Interviewer: The target is an archaeal Endonuclease V: MLIIINTIMVRINIINPKRLTDQHLIAEYNEILMLIAYIKKYPLKEGEIPEEYCLGRGHMKFFKNKVGYLKGRHETISKEMRNRGFKTNKKVVTKGISKKAMNKWKPTIKDKEIIIKRITEKIMKKPEWYKYYGKKRDLKNFLKELTNND

The starting design is a 70-residue minibinder: MSPEEKDAKFRRNEDVVEEFFQVHFEKMFNSIERETSGETSGGELQRVYDEKADVFHKEMMPLAKYLESL

A model of the two together, with the target as the first chain:
Amino acid sequence: MLIIINTIMVRINIINPKRLTDQHLIAEYNEILMLIAYIKKYPLKEGEIPEEYCLGRGHMKFFKNKVGYLKGRHETISKEMRNRGFKTNKKVVTKGISKKAMNKWKPTIKDKEIIIKRITEKIMKKPEWYKYYGKKRDLKNFLKELTNND
Amino acid sequence: MSPEEKDAKFRRNEDVVEEFFQVHFEKMFNSIERETSGETSGGELQRVYDEKADVFHKEMMPLAKYLESL
């Protein structure tokens, strides 16, 4: 065993960017670009894609054939960043990525429950750090909106 | 080396590199939490993330290639 990791942090949050804290939004904006770099380094091979969205081992591999989704997600995140007054001068560059990797994808409710739980855990560890549109949010109401699908 | 052995080596090498990248991202996020606060402006928060992302693209990708050679 080369490395054991209890906490895995590369994540595509998959939920509506409007629900993300400023910190999670800015983080994903950059992390999608890092995932694209990974996909360029380890191009898609047949039979290598995990069946389910997951946090941790396999998360990056899961997206190797879903670059179309990643590009669309980055564009949606960029729009929300502009609404919040953040800069959006970076773009997903797909040069050198196989057309076979350019698929779309649609998250399930189960997938969204996985990431919502993780985001909640992160916010609860350091609630005073997180902001929304540059301001601190009432934690109770924010977590209620994040975990309530209505 | 057989095709099966080559494929197994590729998968193992990618697994190592994937974990290495994820540890780096965990360290990156934690570092930003330590270097900023709830009083940090949005512009400064973006600048700090951009600096960490630059380190990833300039330094971590070549290091991943070295790890594969071990």

Where do they meet?

Designer: Two binder helices and their connecting loop cover a largely helical surface. The target offers nonpolar side chains at I26, A27 and M34, aromatic rings at Y38, Y42 and W129, and several lysines. Every structure and outcome here is a computed prediction, not a laboratory measurement.

Interviewer: Would E14R with E18D compromise the binder's hold?

Designer: Unlikely; the predicted hold stays about the same. R14 trades a salt bridge with target K64 for like-charge proximity, but hydrogen bonds to the target's P43 backbone. D18 still pairs with target K61, though it sits near target E48. Gains and losses may cancel. The parent sequence, meaning the best so far, changes only when a mutant improves on it.

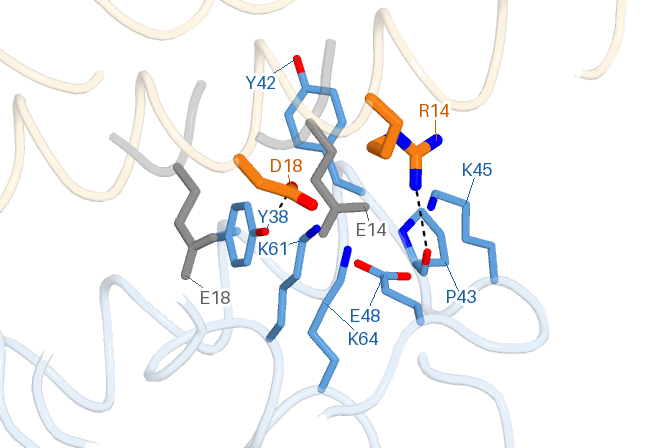
E14R and E18D near target Y38, Y42, P43, K61 and K64, with old side chains gray, new ones orange and target residues blue. The close-ups each come from a single predicted structure, whose polar contacts are dashed; only those that persist from model to model count as bonds in the text.

Interviewer: Does V23I make the binder stick better?

Designer: No, predicted binding stays roughly where it was. Neither side chain at this first-helix position makes steady contact with the target, so the extra carbon presumably has little to offer.

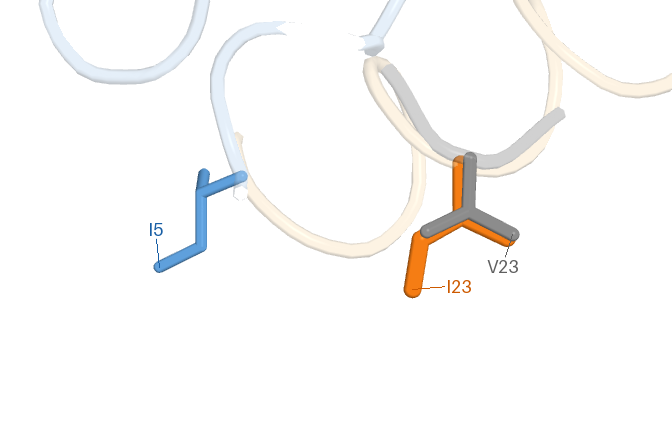
V23I with target I5.

Interviewer: Should I expect E14S to leave binding intact, or change it?

Designer: Expect it intact. Serine gives up contacts with target Y38, Y42, K61 and K64, and hydrogen bonds to target E48 instead. The glutamate looks well connected, yet appears replaceable.

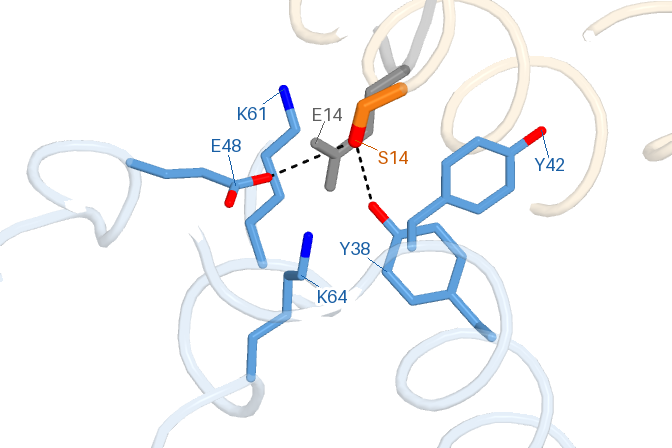
E14S among target Y38, Y42, E48, K61 and K64.

Interviewer: What is the expected affinity change for Y49F?

Designer: A predicted increase, and this mutant becomes the parent sequence. On the second helix, either ring rests against target I26 and A27. The contacts don't explain the gain, but a nonpolar patch may prefer a ring without a hydroxyl, which is costly to remove from water.

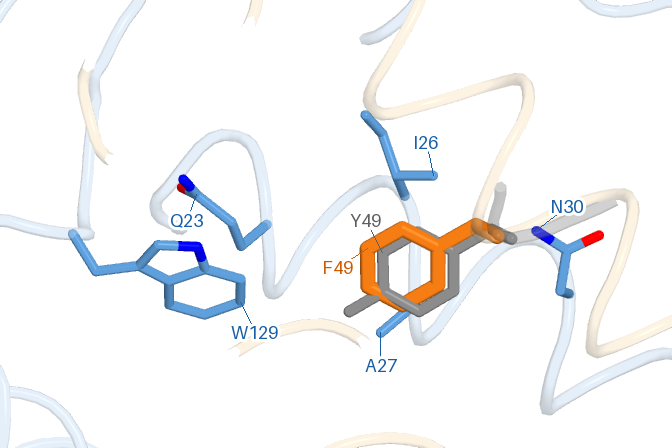
Y49F beside target Q23, I26, A27, N30 and W129.

Interviewer: What happens to binding with R11Q and E18D together?

Designer: It is predicted to go down. On the first helix, Q11 loses arginine's salt bridge with target E48 and only grazes target K45 and K61. The shorter D18 still touches target M60 but loses a hydrogen bond to the target's G58 backbone. Either loss could be responsible.

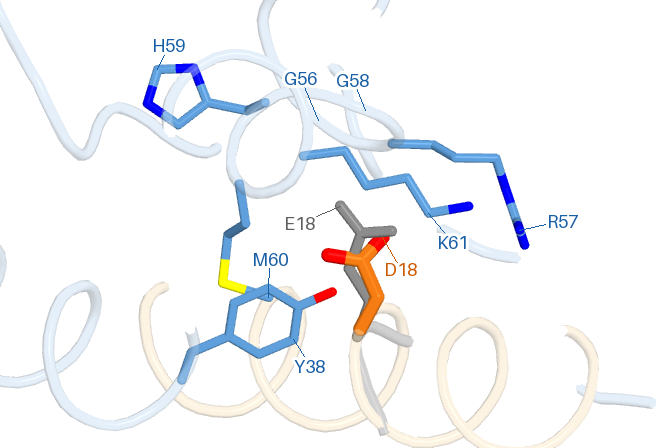
E18D near target Y38, G58, M60 and K61.

Interviewer: Should the F49K mutant bind worse than the parent sequence?

Designer: Yes, far worse in the prediction. The binder no longer has a reliable placement, so lysine's contacts are unknown. Replacing the ring against target I26 and A27 probably sacrifices packing and brings a charge to a nonpolar surface.

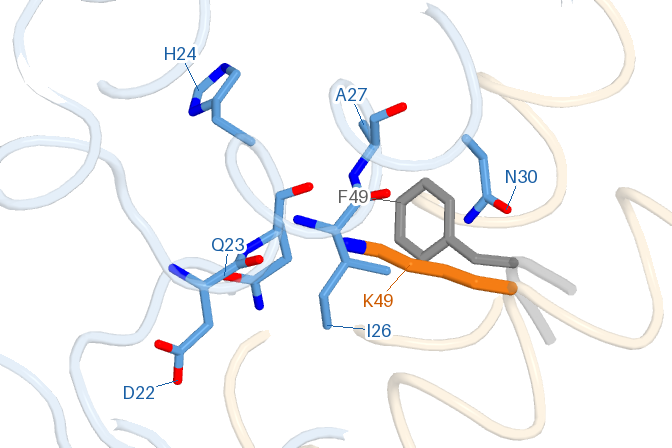
F49K laid onto the earlier design's pose, near target Q23, I26, A27 and N30.

Interviewer: Would E33D compromise the hold?

Designer: Yes, the modelled hold weakens. Near the end of the first helix, E33 lies against target W129. Aspartate forms a salt bridge with target K126 but leaves that ring, and binder F29 loses touch with target K122. Glutamate's reach may matter more than the added charge pair.

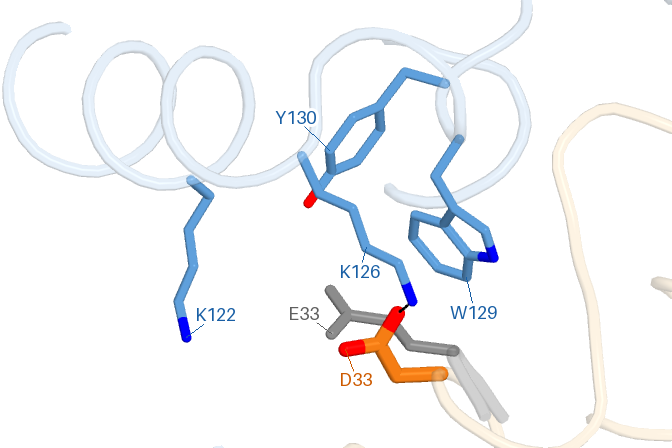
E33D among target K122, K126, W129 and Y130.

Interviewer: Does I32V with E68D make it stick better?

Designer: Yes, predicted binding improves, and both enter the parent sequence. V32, like isoleucine, only brushes target W129. Near the binder's C-terminus, D68 keeps the salt bridge with target K41, while losing packing there and a hydrogen bond to target Y42. Binder F21, F25 and E26 gain contacts with target M34, E31 and M9, respectively. The first helix may settle better, but neither substitution can take sole credit.

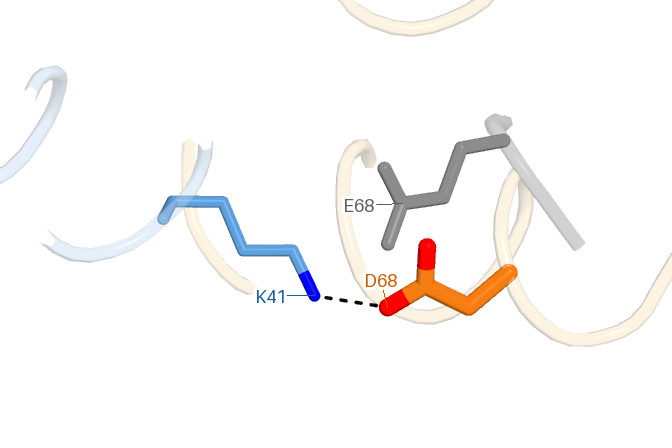
E68D beside target K41, with the old binder laid onto the new pose.

Interviewer: Should N13D leave binding intact, or change it?

Designer: It is predicted to leave it intact. These similarly sized side chains both lean on target Y42 from the first helix, and the negative charge seems tolerated.

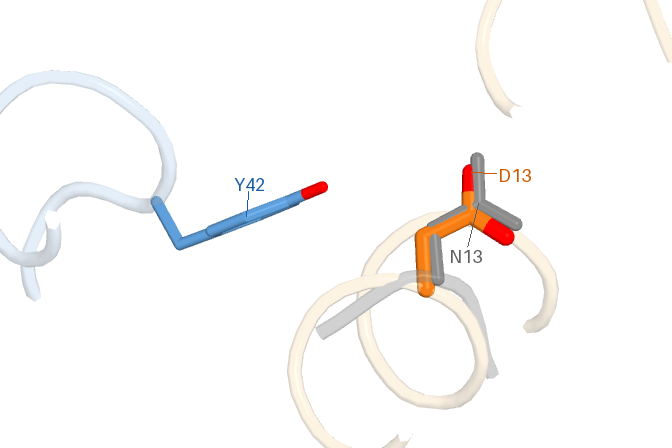
N13D beside target Y42.

Interviewer: What affinity change is expected for F56L?

Designer: An increase is expected, so L56 joins the parent sequence. Leucine keeps this second-helix position against target M34, while binder E18 gains packing with target Y38 and a hydrogen bond to the target's M60 backbone. A smaller nonpolar group may let the helices seat more comfortably.

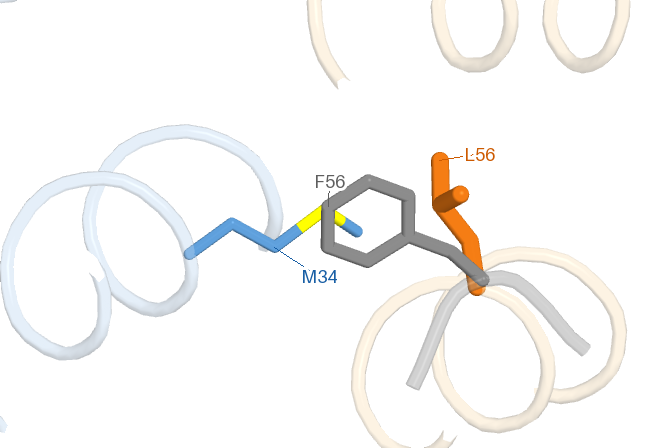
F56L beside target M34.

Interviewer: What happens to binding in the N13K mutant?

Designer: It goes down in the prediction. Lysine still meets target Y42, but binder M60 loses contact with target K41. Since asparagine and aspartate both suit this position, a positive charge may be unwelcome near target K41 and K45.

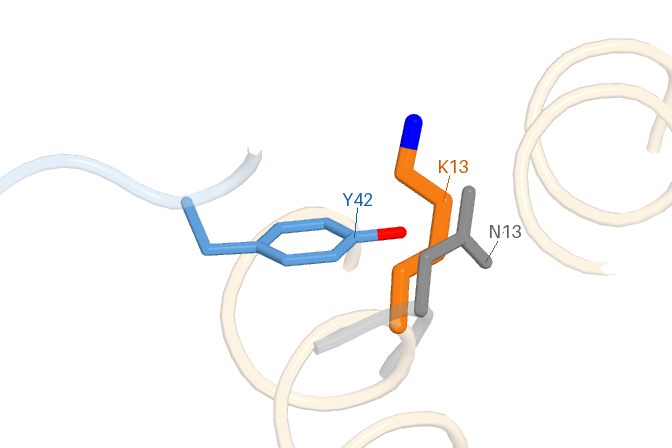
N13K beside target Y42.

Interviewer: Should E26I bind worse than the parent sequence?

Designer: No, it is modelled as about the same. This first-helix position loses its salt bridge with target K122, but its packing spreads from target I8 to T7 and M9, plausibly an even trade.

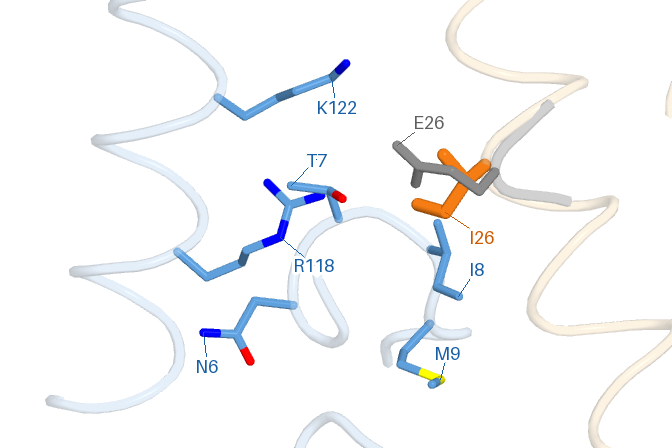
E26I near target T7, I8, M9 and K122.

Interviewer: Would F10D with T36F compromise the hold?

Designer: Yes, the predicted loss is large. On the first helix, F10 covers target Y42, P43 and K45, a patch aspartate hardly reaches. In the loop, F36 bonds to target W129 through its own backbone, replacing threonine's hydrogen bond. Losing the F10 ring is a plausible cause, though the two effects can't be separated.

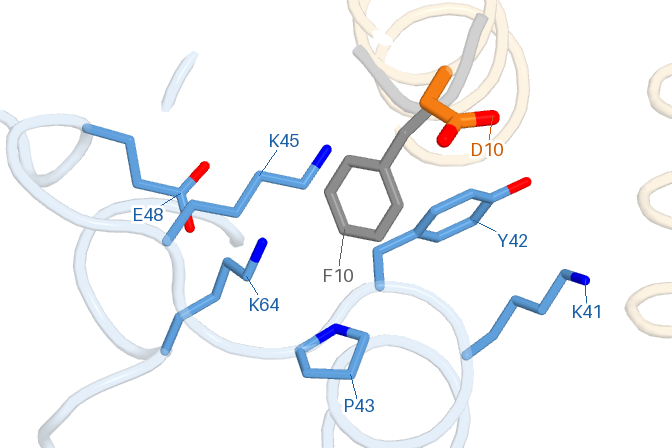
F10D near target K41, Y42, P43 and K45.

Interviewer: Does Q22M make the binder stick better?

Designer: No, computed binding hardly moves. Methionine gives up a hydrogen bond to the target's G56 backbone and contact with target M9, but lies against target R11, G56, H59 and M60. That packing may compensate.

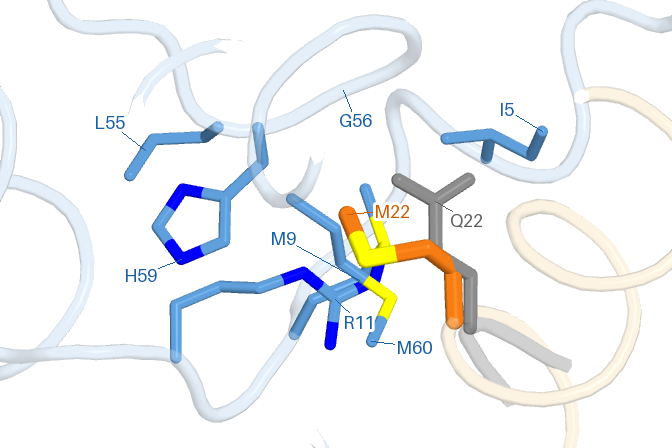
Q22M among target M9, R11, G56, H59 and M60.

Interviewer: Should I expect F21R to preserve binding, or change it?

Designer: Expect a change for the worse. Midway along the first helix, F21 nestles among target M34, Y38 and M60. Arginine keeps both methionine contacts and hydrogen bonds to the target's M34 backbone, but loses Y38. This largely nonpolar cluster probably prefers a ring to a charge.

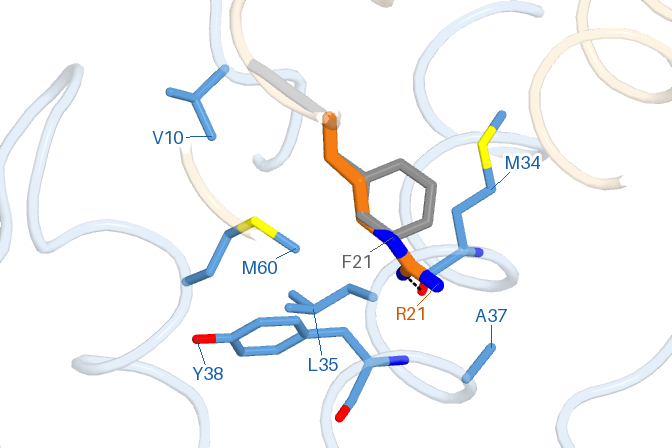
F21R among target M34, Y38 and M60.

Interviewer: What is the expected affinity change for Q22K?

Designer: None to speak of is predicted. Lysine retains glutamine's packing against target M9 and G56 without the hydrogen bond. As with methionine, that bond appears dispensable.

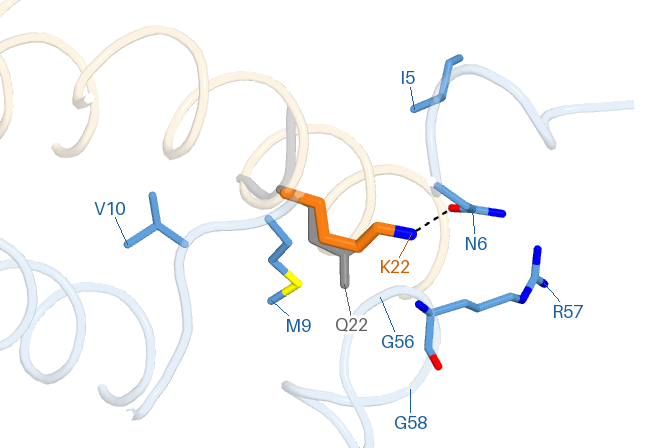
Q22K near target M9, G56 and R57.

Interviewer: What happens to binding with F25N and E26G?

Designer: It is predicted to stay put. N25 touches target V10, E31 and M34, as the ring does. G26 loses the salt bridge with target K122 but makes a backbone-to-backbone hydrogen bond with target I8, and binder Q22 gains one to the target's V10 backbone. These may offset the lost side-chain bulk.

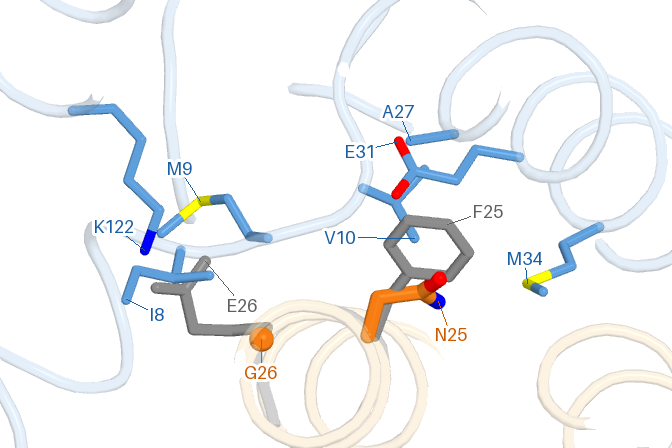
F25N and E26G near target I8, V10, E31, M34 and K122.

Interviewer: Should the D68A mutant bind worse than the parent sequence?

Designer: Yes, it is predicted to bind worse. Alanine loses the salt bridge with target K41 and finds no steady partner. Binder F10 and N13 also lose contact with target P43 and Y42, respectively, suggesting that the charge pair steadies this end of the interface.

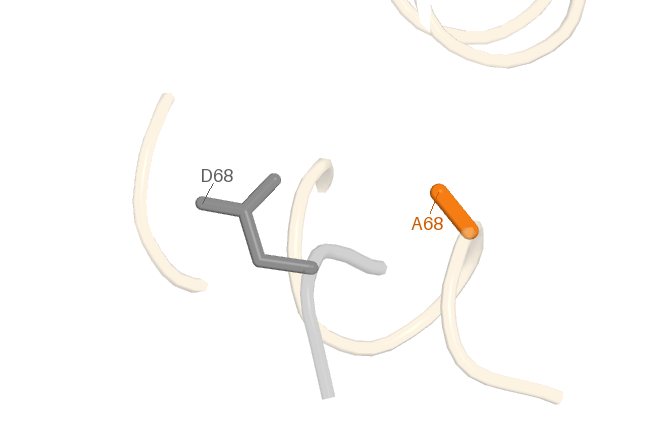
D68A, with the old binder laid onto the new pose.

Interviewer: Which design comes out best overall?

Designer: The one carrying I32V, Y49F, F56L and E68D. Its interface is confidently modelled, and it is predicted to bind far better than the start. Its sequence is: MSPEEKDAKFRRNEDVVEEFFQVHFEKMFNSVERETSGETSGGELQRVFDEKADVLHKEMMPLAKYLDSL

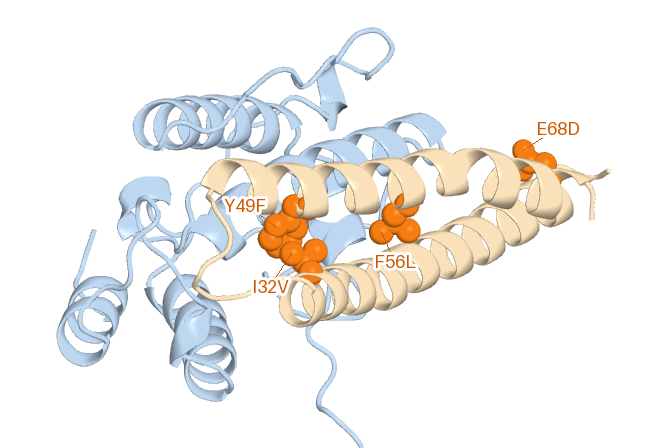
The final complex, target pale blue and binder pale orange, with side chains that differ from the start as orange spheres.

Interviewer: So what does this target want from a binder?

Designer: The predictions favor nonpolar side chains of suitable size: F49 against target I26 and A27, F21 among target M34, Y38 and M60, and L56 on target M34. F10 against target Y42 probably belongs with them, though that evidence comes from a double mutant. Around these, they favor E33 reaching target W129, an acid at binder position 68 for target K41, and possibly R11 for target E48.

Binder positions 14, 22, 23 and 26 accept the alternatives tried, as does 25 alongside E26G. The predictions argue against positive charge at binder positions 13, 21 and 49, shortening E33, or removing the acid at 68.